Engineer: The target is a chromodomain-containing protein from rosids, and the sequence may be only one domain of it.
Target sequence: MKDLSRDESKRAPITVVTAFDKDVEYILADRVIQKRGVPNYTEYLVKWKGLPDSEVSWERGDTLWQFTEHIQQYKDEDATMTS
Starting antibody, heavy chain then light chain: VH: QVQLVQSGAEVKKPGSSVKVSCKASGGISSLFFLSWVRQAPGQGLEWMGWILPKDGSANYAQKFQGRVIITADESSNTAYMELNSLKSEDTAVYYCAKLENFNKNPNSLTPIYALAIWGQGTMVTVSS VL: DIVLTQTPLSLPVSLGDQASISCRSSQSLLNSNGNNYLHWYLQKPGQSPKLLIYKASDRFSGVPDRFSGSGSGTDFTLKISRVEAEDLGVYFCSQNRKSLDHTFGAGTKLELK

Modelled complex:
Amino acid sequence: MKDLSRDESKRAPITVVTAFDKDVEYILADRVIQKRGVPNYTEYLVKWKGLPDSEVSWERGDTLWQFTEHIQQYKDEDATMTS
Amino acid sequence: QVQLVQSGAEVKKPGSSVKVSCKASGGISSLFFLSWVRQAPGQGLEWMGWILPKDGSANYAQKFQGRVIITADESSNTAYMELNSLKSEDTAVYYCAKLENFNKNPNSLTPIYALAIWGQGTMVTVSS
Amino acid sequence: DIVLTQTPLSLPVSLGDQASISCRSSQSLLNSNGNNYLHWYLQKPGQSPKLLIYKASDRFSGVPDRFSGSGSGTDFTLKISRVEAEDLGVYFCSQNRKSLDHTFGAGTKLELK
């Protein structure tokens, strides 16, 4: 996690990757976040299992490490729509 | 049952802007996604974009990118669609519509949404 | 981009006729979950569009059983077994294969002969 000491002024914030205490139902959308001095990263709009639609949230891809199948399913469906 | 009530008809000159409102009974932030769709006279339906009113994030159809701004105001329970640099071909009825979730299986890996609730439409006429 | 092609563009009928409307997609609308992301709307004269059929074949609440949708992948059909006066208007197919983004067919006008 901490291997960016030489370029601290331009590093992304240190992200603590913890397990979510809820399950993903499906991924609705993605977006690329561009901030000055930070590498681009992807966020995914998550619908959570057992929660109402009002509780959807944007989550960083790296925090969704438990849900690679959902991310992959979403990516596969997105790829088939790019013609 | 949510109802979407839109602002009244508008007449605009080319080069100006229009801002159409869509008020949601029962609150705007609980709507999930709200979309805007337009229909030129005698023509088909054209999707313009969506907003997630909870956080104001929006996405636009490529045709409208750079000219359309979709926003939501929780305090007034109202969403807005603003279209800039109007041209005569922007003459249309503008609809707001709510996505409904038809996925009854919570273990599904993909969503199933359709535009189930529509506002009454707002006629915008752009004339020189 | 996914293009939806509806045929016919105009469908003259007599009341009581069976009507059949086609929607063809340039790419498959069948998801790996087994569902087709194809929906049908009816816009009656002077009204907003209303959802009729979602997922190719499921009737929306309050839609009479004389309406049926069928098809999979790229070819879809909406049928009306016995046309009634309140069925007249323009029928649109729509897709949202990427769940939030939509496209519409050009429409089929169902009108009296």
Every structure and effect discussed here is computed, the effects being interface scores from a structure prediction model, and no experiment has confirmed any of them.

Engineer: The first mutation is heavy F33R, in CDR-H1. For binding to the target, is this mutant an upgrade or a downgrade?

Analyst: A downgrade, and a large one, by prediction; the starting design remains the best design so far. Heavy Phe33, numbered like every residue here by simple position along its chain, packs on target Leu28 and Leu45. With arginine there, the model offers no placement it trusts, so no new contacts can be read. The likely reason is that a charged side chain suits this greasy spot poorly.

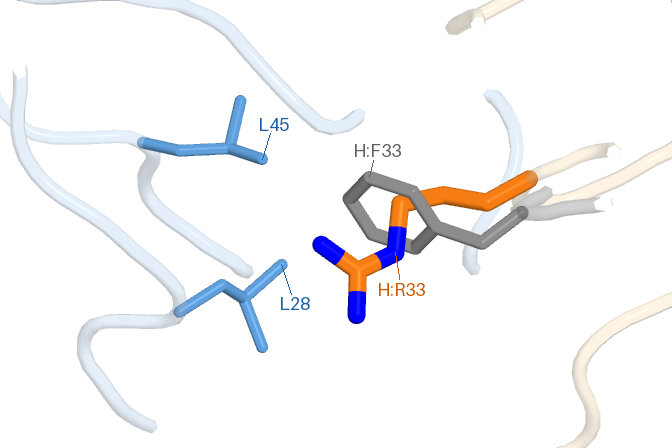
Heavy F33R, with the old side chain in gray, the new one in orange and target residues Leu28 and Leu45 in blue. Only one of the repeated predictions is pictured each time, with dashes for its possible hydrogen bonds; the description keeps to bonds found in a majority of the models.

Engineer: Next is heavy Y113P, in CDR-H3. Does this mutant bind the target more tightly than the best design so far does?

Analyst: No, less tightly, according to the prediction, so it is set aside. Heavy Tyr113 hydrogen-bonds to target Tyr26 and packs on Tyr26 and Leu28. The proline version has no reliable modelled placement. Proline has neither an aromatic ring nor a hydroxyl, which probably costs it both kinds of contact.

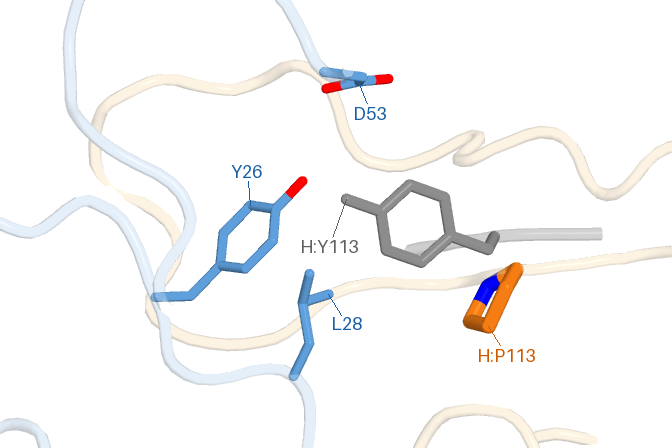
Heavy Y113P, shown with target residues Tyr26, Leu28 and Asp53.

Engineer: Now two mutations together: heavy Y113F and light K98R, the second in CDR-L3. Does this mutant retain less affinity for the target than the best design so far?

Analyst: No, it is predicted to retain about the same, and the best design so far stays unchanged. Heavy Phe113 still packs on target Leu28 but loses the hydrogen bond to Tyr26. Light Lys98 had a salt bridge with target Asp78 and packed on Met81; Arg98 only grazes Asp78. The whole pose shifts, and light Arg97, Ser99 and Leu100 lose contacts too. One inference is that the ring at heavy 113 matters more than its hydroxyl, but the paired mutations can't be separated.

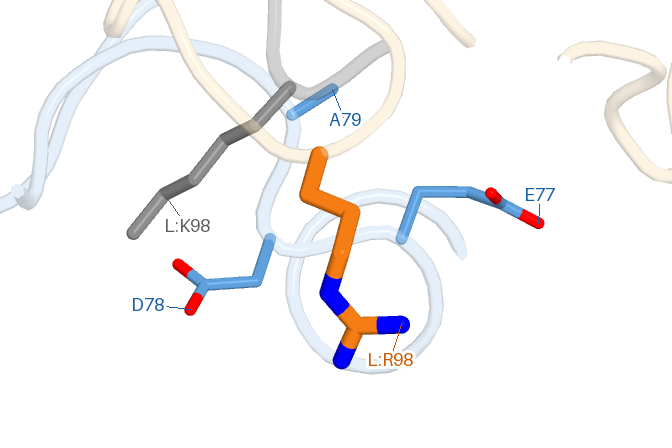
Light K98R, with the old binder laid onto the new pose, near target residues Glu77, Asp78 and Ala79.

Engineer: Evaluate how light Y37R, in CDR-L1, affects this binder compared with the best design so far.

Analyst: It probably outperforms it, so light Arg37 is carried forward. Light Tyr37 has no steady contact with the target, whereas Arg37 packs on target Glu77 and forms a salt bridge with it. Opposite charges meeting is the likely reason.

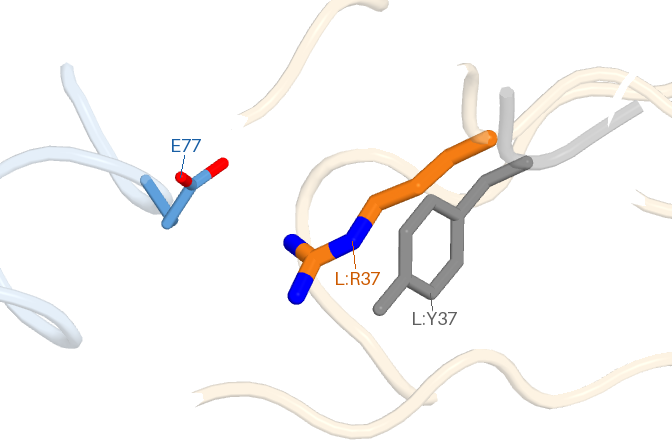
Light Y37R, shown with target residue Glu77.

Engineer: With light Arg37 in place, what's the binding outcome of light S32H, also in CDR-L1?

Analyst: No meaningful shift is predicted, and serine stays. Light Ser32 hydrogen-bonds to target Gln73 through its side chain and to Glu77 through its backbone. His32 keeps the Gln73 bond and packs on that residue, but the backbone bond goes, as does light Lys98's packing on Asp78. The gains and losses may roughly cancel.

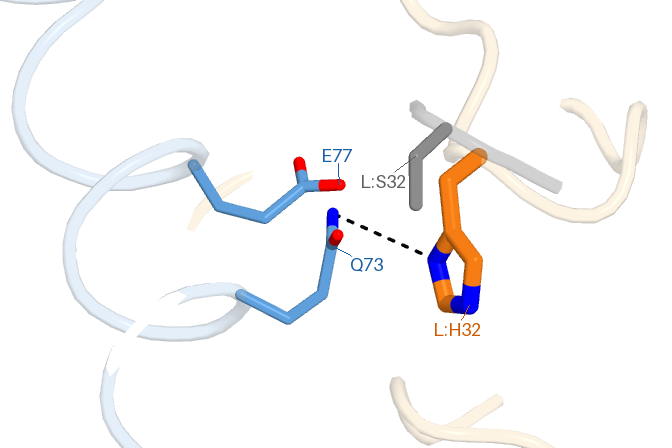
Light S32H, shown with target residues Gln73 and Glu77.

Engineer: Suppose heavy N101V, in CDR-H3, were present. Would this binder become a poorer binder of the target?

Analyst: Yes, a poorer one, by prediction; asparagine is kept. Heavy Asn101 touches target Tyr26 only lightly in the best design so far, and Val101 merely grazes Tyr26 and Asp53. Further away, heavy Phe33 loses its packing on Leu28, light Arg37 its salt bridge with Glu77, and light Lys98 its packing on Asp78. Valine's side chain can't hydrogen-bond, which may suit this polar spot less well.

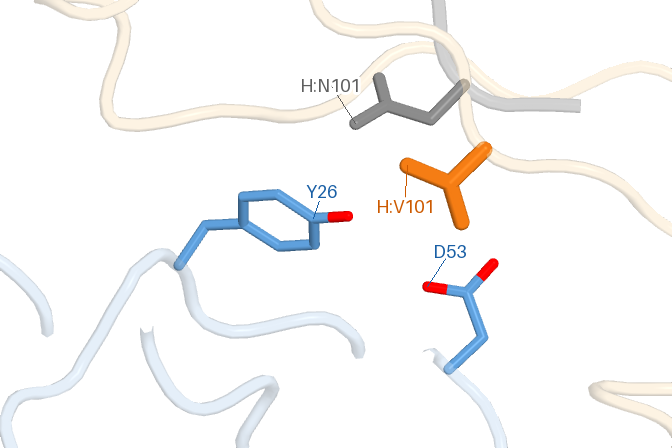
Heavy N101V, shown with target residues Tyr26 and Asp53.

Engineer: Back to light 32, this time S32T. Is this mutant an upgrade or a downgrade?

Analyst: Neither; the prediction is a sideways move, and serine stays again. Thr32 keeps serine's bonds to target Gln73 and Glu77 and adds a side-chain hydrogen bond to Glu77. Both residues carry a hydroxyl, which may be why so little changes.

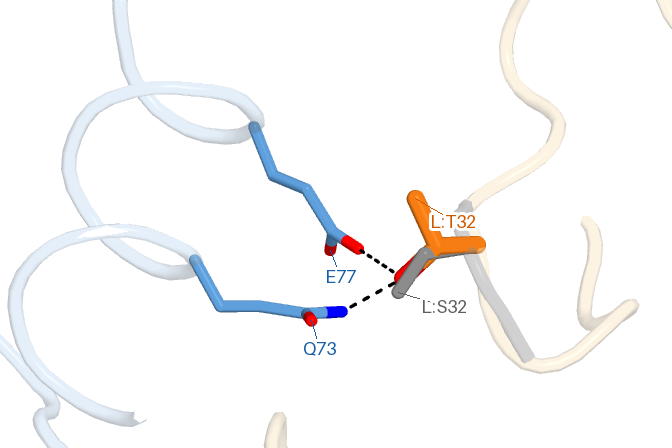
Light S32T, shown with target residues Gln73 and Glu77.

Engineer: Light K98Y puts an aromatic residue in CDR-L3. Does this mutant bind the target more tightly than the best design so far does?

Analyst: No, less tightly, as modelled, so lysine stays. Tyr98 actually touches more of the target, packing on Glu77, Asp78 and Thr80 where Lys98 packs on Asp78 alone. Light Arg97 gains a salt bridge with Glu77, but light Arg37 loses its own. Giving up a positive charge beside acidic residues is the probable cost.

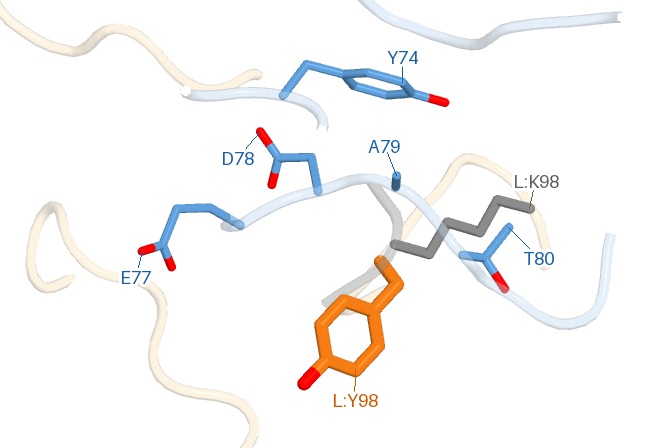
Light K98Y, shown with target residues Tyr74, Glu77, Asp78, Ala79 and Thr80.

Engineer: Light R97K keeps the charge but changes the side chain. Does this mutant retain less affinity than the best design so far?

Analyst: No, it is expected to retain about the same, and arginine remains. Arg97 and Lys97 both make only slight contact with target Glu77 and Ala79, while heavy Thr110 loses its packing on Gln73. The shared positive charge probably explains the small effect.

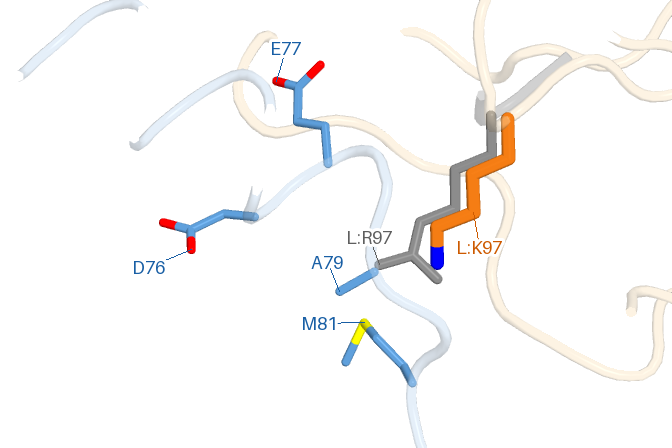
Light R97K, shown with target residues Asp76, Glu77, Ala79 and Met81.

Engineer: Evaluate how heavy T110S, in CDR-H3, affects this binder compared with the best design so far.

Analyst: It probably matches it, so threonine stays for now. Heavy Thr110 packs on target Gln73 and Glu77; Ser110 trades that for a hydrogen bond to Glu77. The smaller side chain packs less, and the new bond may make up for it.

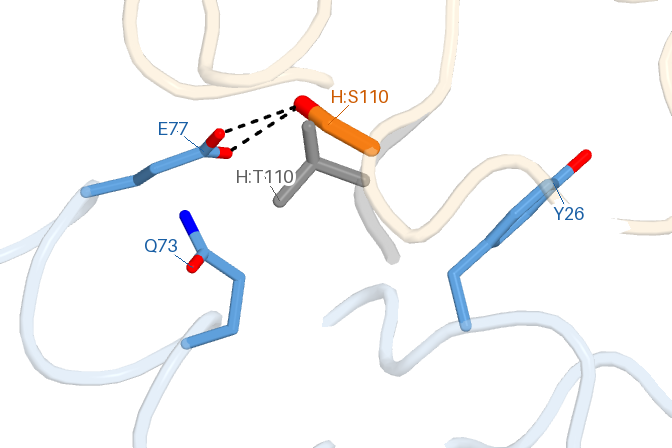
Heavy T110S, shown with target residues Tyr26, Gln73 and Glu77.

Engineer: Now heavy T110S returns together with light D101I, in CDR-L3. What's the binding outcome?

Analyst: An improvement is predicted, and both mutations are carried forward. Heavy Ser110 again swaps packing for a hydrogen bond to target Glu77. Since T110S alone changed little, the gain seems to need light D101I, by itself or in combination. Yet neither Asp101 nor Ile101 has a steady contact here, and heavy Phe33 and Pro111 lose packing on Leu28, so the contacts don't explain the result. Removing a negative charge near an acidic part of the target is one possibility.

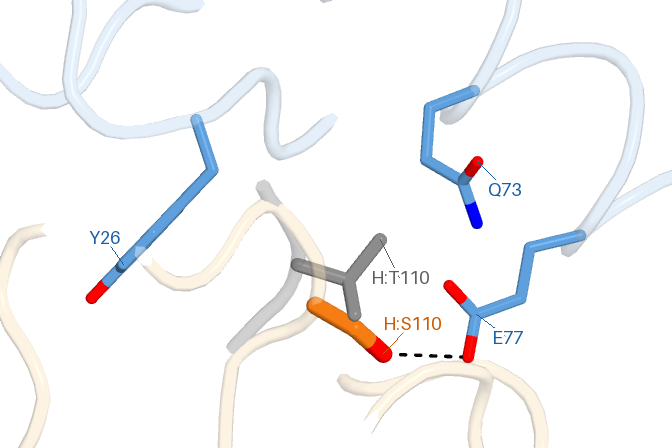
Heavy T110S in the double mutant, shown with target residues Tyr26, Gln73 and Glu77.

Engineer: Suppose heavy K54S, in CDR-H2, and light L100I, in CDR-L3, were present. Would this binder become a poorer binder of the target?

Analyst: Yes, a poorer one, by prediction, so neither is kept. Heavy Lys54 hydrogen-bonds to the backbone of target Ser54 and Val56, and heavy Ser54 only brushes the target's Ser54. Light Leu100 and Ile100 make the same faint contacts with Leu28 and Ala29. Heavy Asn103 also loses a hydrogen bond to Glu25. Serine's shorter reach is the likelier culprit, though the pair was not tested apart.

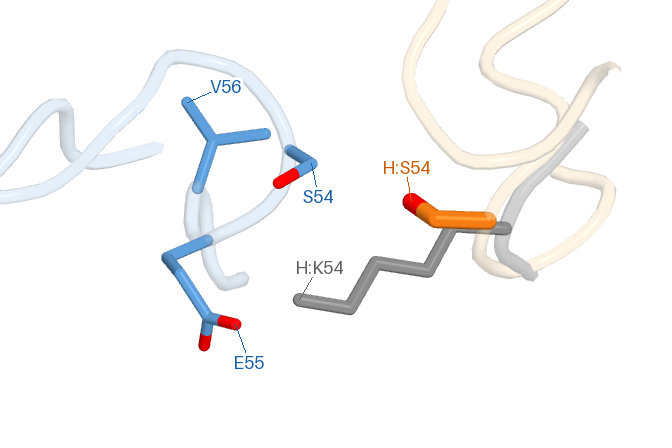
Heavy K54S, shown with target residues Ser54, Glu55 and Val56.

Engineer: Heavy 33 again, now F33W. Is this mutant an upgrade or a downgrade?

Analyst: A downgrade, by prediction; phenylalanine stays. Trp33 packs on target Leu28 as well as Leu45, and a few contacts appear elsewhere. But heavy Asn101 loses its hydrogen bond to and packing on Asp53, and heavy Asn103 its hydrogen bond to Glu25. Tryptophan's extra bulk may disturb these neighbours.

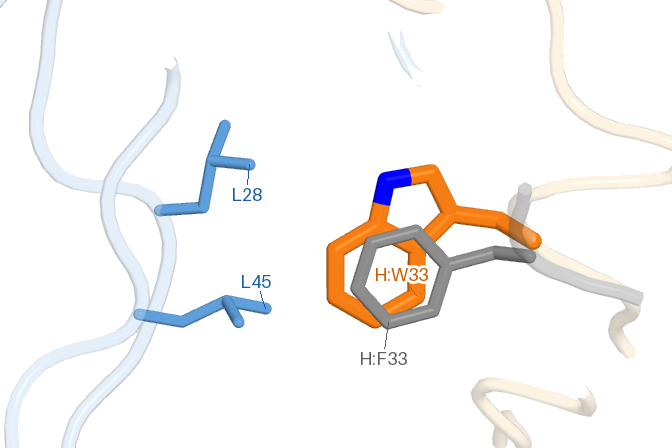
Heavy F33W, shown with target residues Leu28 and Leu45.

Engineer: Heavy N103R, in CDR-H3, places a positive charge near target Glu25. Does this mutant bind more tightly than the best design so far does?

Analyst: No, less tightly, the model predicts, and asparagine is kept. Heavy Asn103 hydrogen-bonds to target Glu25 and packs on Tyr26, while Arg103 only skims Glu25. Heavy Asn101 loses packing on Asp53, and heavy Asn107 a hydrogen bond to Lys49. Arginine is much larger, and its size may outweigh any benefit from its charge.

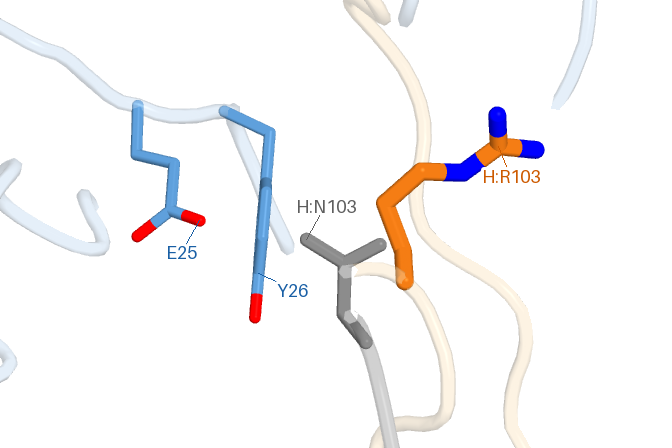
Heavy N103R, shown with target residues Glu25 and Tyr26.

Engineer: Heavy F32L, in CDR-H1, swaps one greasy residue for another. Does this mutant retain less affinity than the best design so far?

Analyst: No, it is predicted to hold more, and Leu32 is carried forward. Leu32 packs on target Leu28, Asp53 and Val56, just as Phe32 does. Around it, heavy Phe33 gains packing on Leu28, and heavy Ser57 and Asn103 gain hydrogen bonds to Arg31 and Tyr26. Against that, heavy Leu52 loses packing on Val56, and heavy Asn101 its contacts with Asp53. The smaller side chain may let its neighbours settle better, but the evidence is mixed.

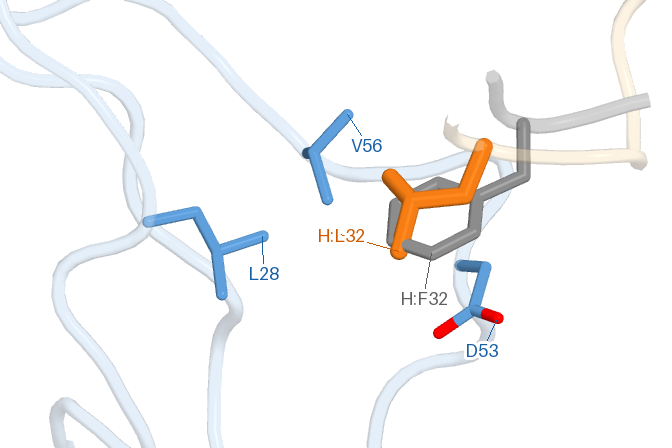
Heavy F32L, shown with target residues Leu28, Asp53 and Val56.

Engineer: Which design ends up best overall?

Analyst: The last one, with heavy F32L and T110S and light Y37R and D101I. It is predicted to be far better than the start, with moderate confidence in its modelled interface.
Final design, heavy chain then light chain: VH: QVQLVQSGAEVKKPGSSVKVSCKASGGISSLLFLSWVRQAPGQGLEWMGWILPKDGSANYAQKFQGRVIITADESSNTAYMELNSLKSEDTAVYYCAKLENFNKNPNSLSPIYALAIWGQGTMVTVSS VL: DIVLTQTPLSLPVSLGDQASISCRSSQSLLNSNGNNRLHWYLQKPGQSPKLLIYKASDRFSGVPDRFSGSGSGTDFTLKISRVEAEDLGVYFCSQNRKSLIHTFGAGTKLELK

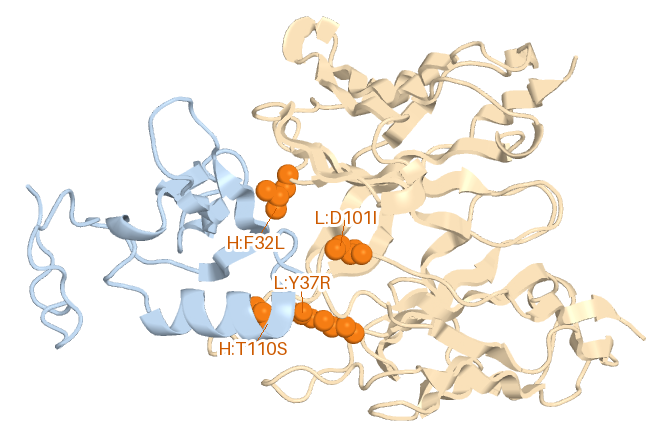
The whole final complex, with the target in pale blue, the binder in pale orange and the side chains that differ from the start as orange spheres.

Engineer: So what does this target want from a binder?

Analyst: The predictions favor a greasy heavy-chain centre against target Leu28, Leu45 and Val56. Heavy 33 does best as phenylalanine, with arginine and tryptophan both scoring worse, and heavy 32 prefers leucine. Heavy 113 seems to want an aromatic ring: proline scores worse, while phenylalanine holds level, though only alongside another mutation. Heavy 101 and 103 favor asparagine, so avoid valine at the first and arginine at the second. Heavy Lys54 looks worth keeping for its bonds to the target's backbone, with some doubt because its replacement was tested in a pair.

The light chain faces target Glu77 and Asp78, and there the predictions favor positive charge. Arginine helps at 37, either arginine or lysine serves at 97, and lysine beats tyrosine at 98. Light 32 tolerates serine, threonine or histidine, and heavy 110 accepts threonine or serine. Replacing aspartate with isoleucine at light 101 appears useful, but it was tested only with heavy T110S and its benefit remains unexplained. Above all, avoid judging a mutation by its own new contacts alone: tryptophan at heavy 33 and tyrosine at light 98 both gain packing, yet both are predicted to bind less well.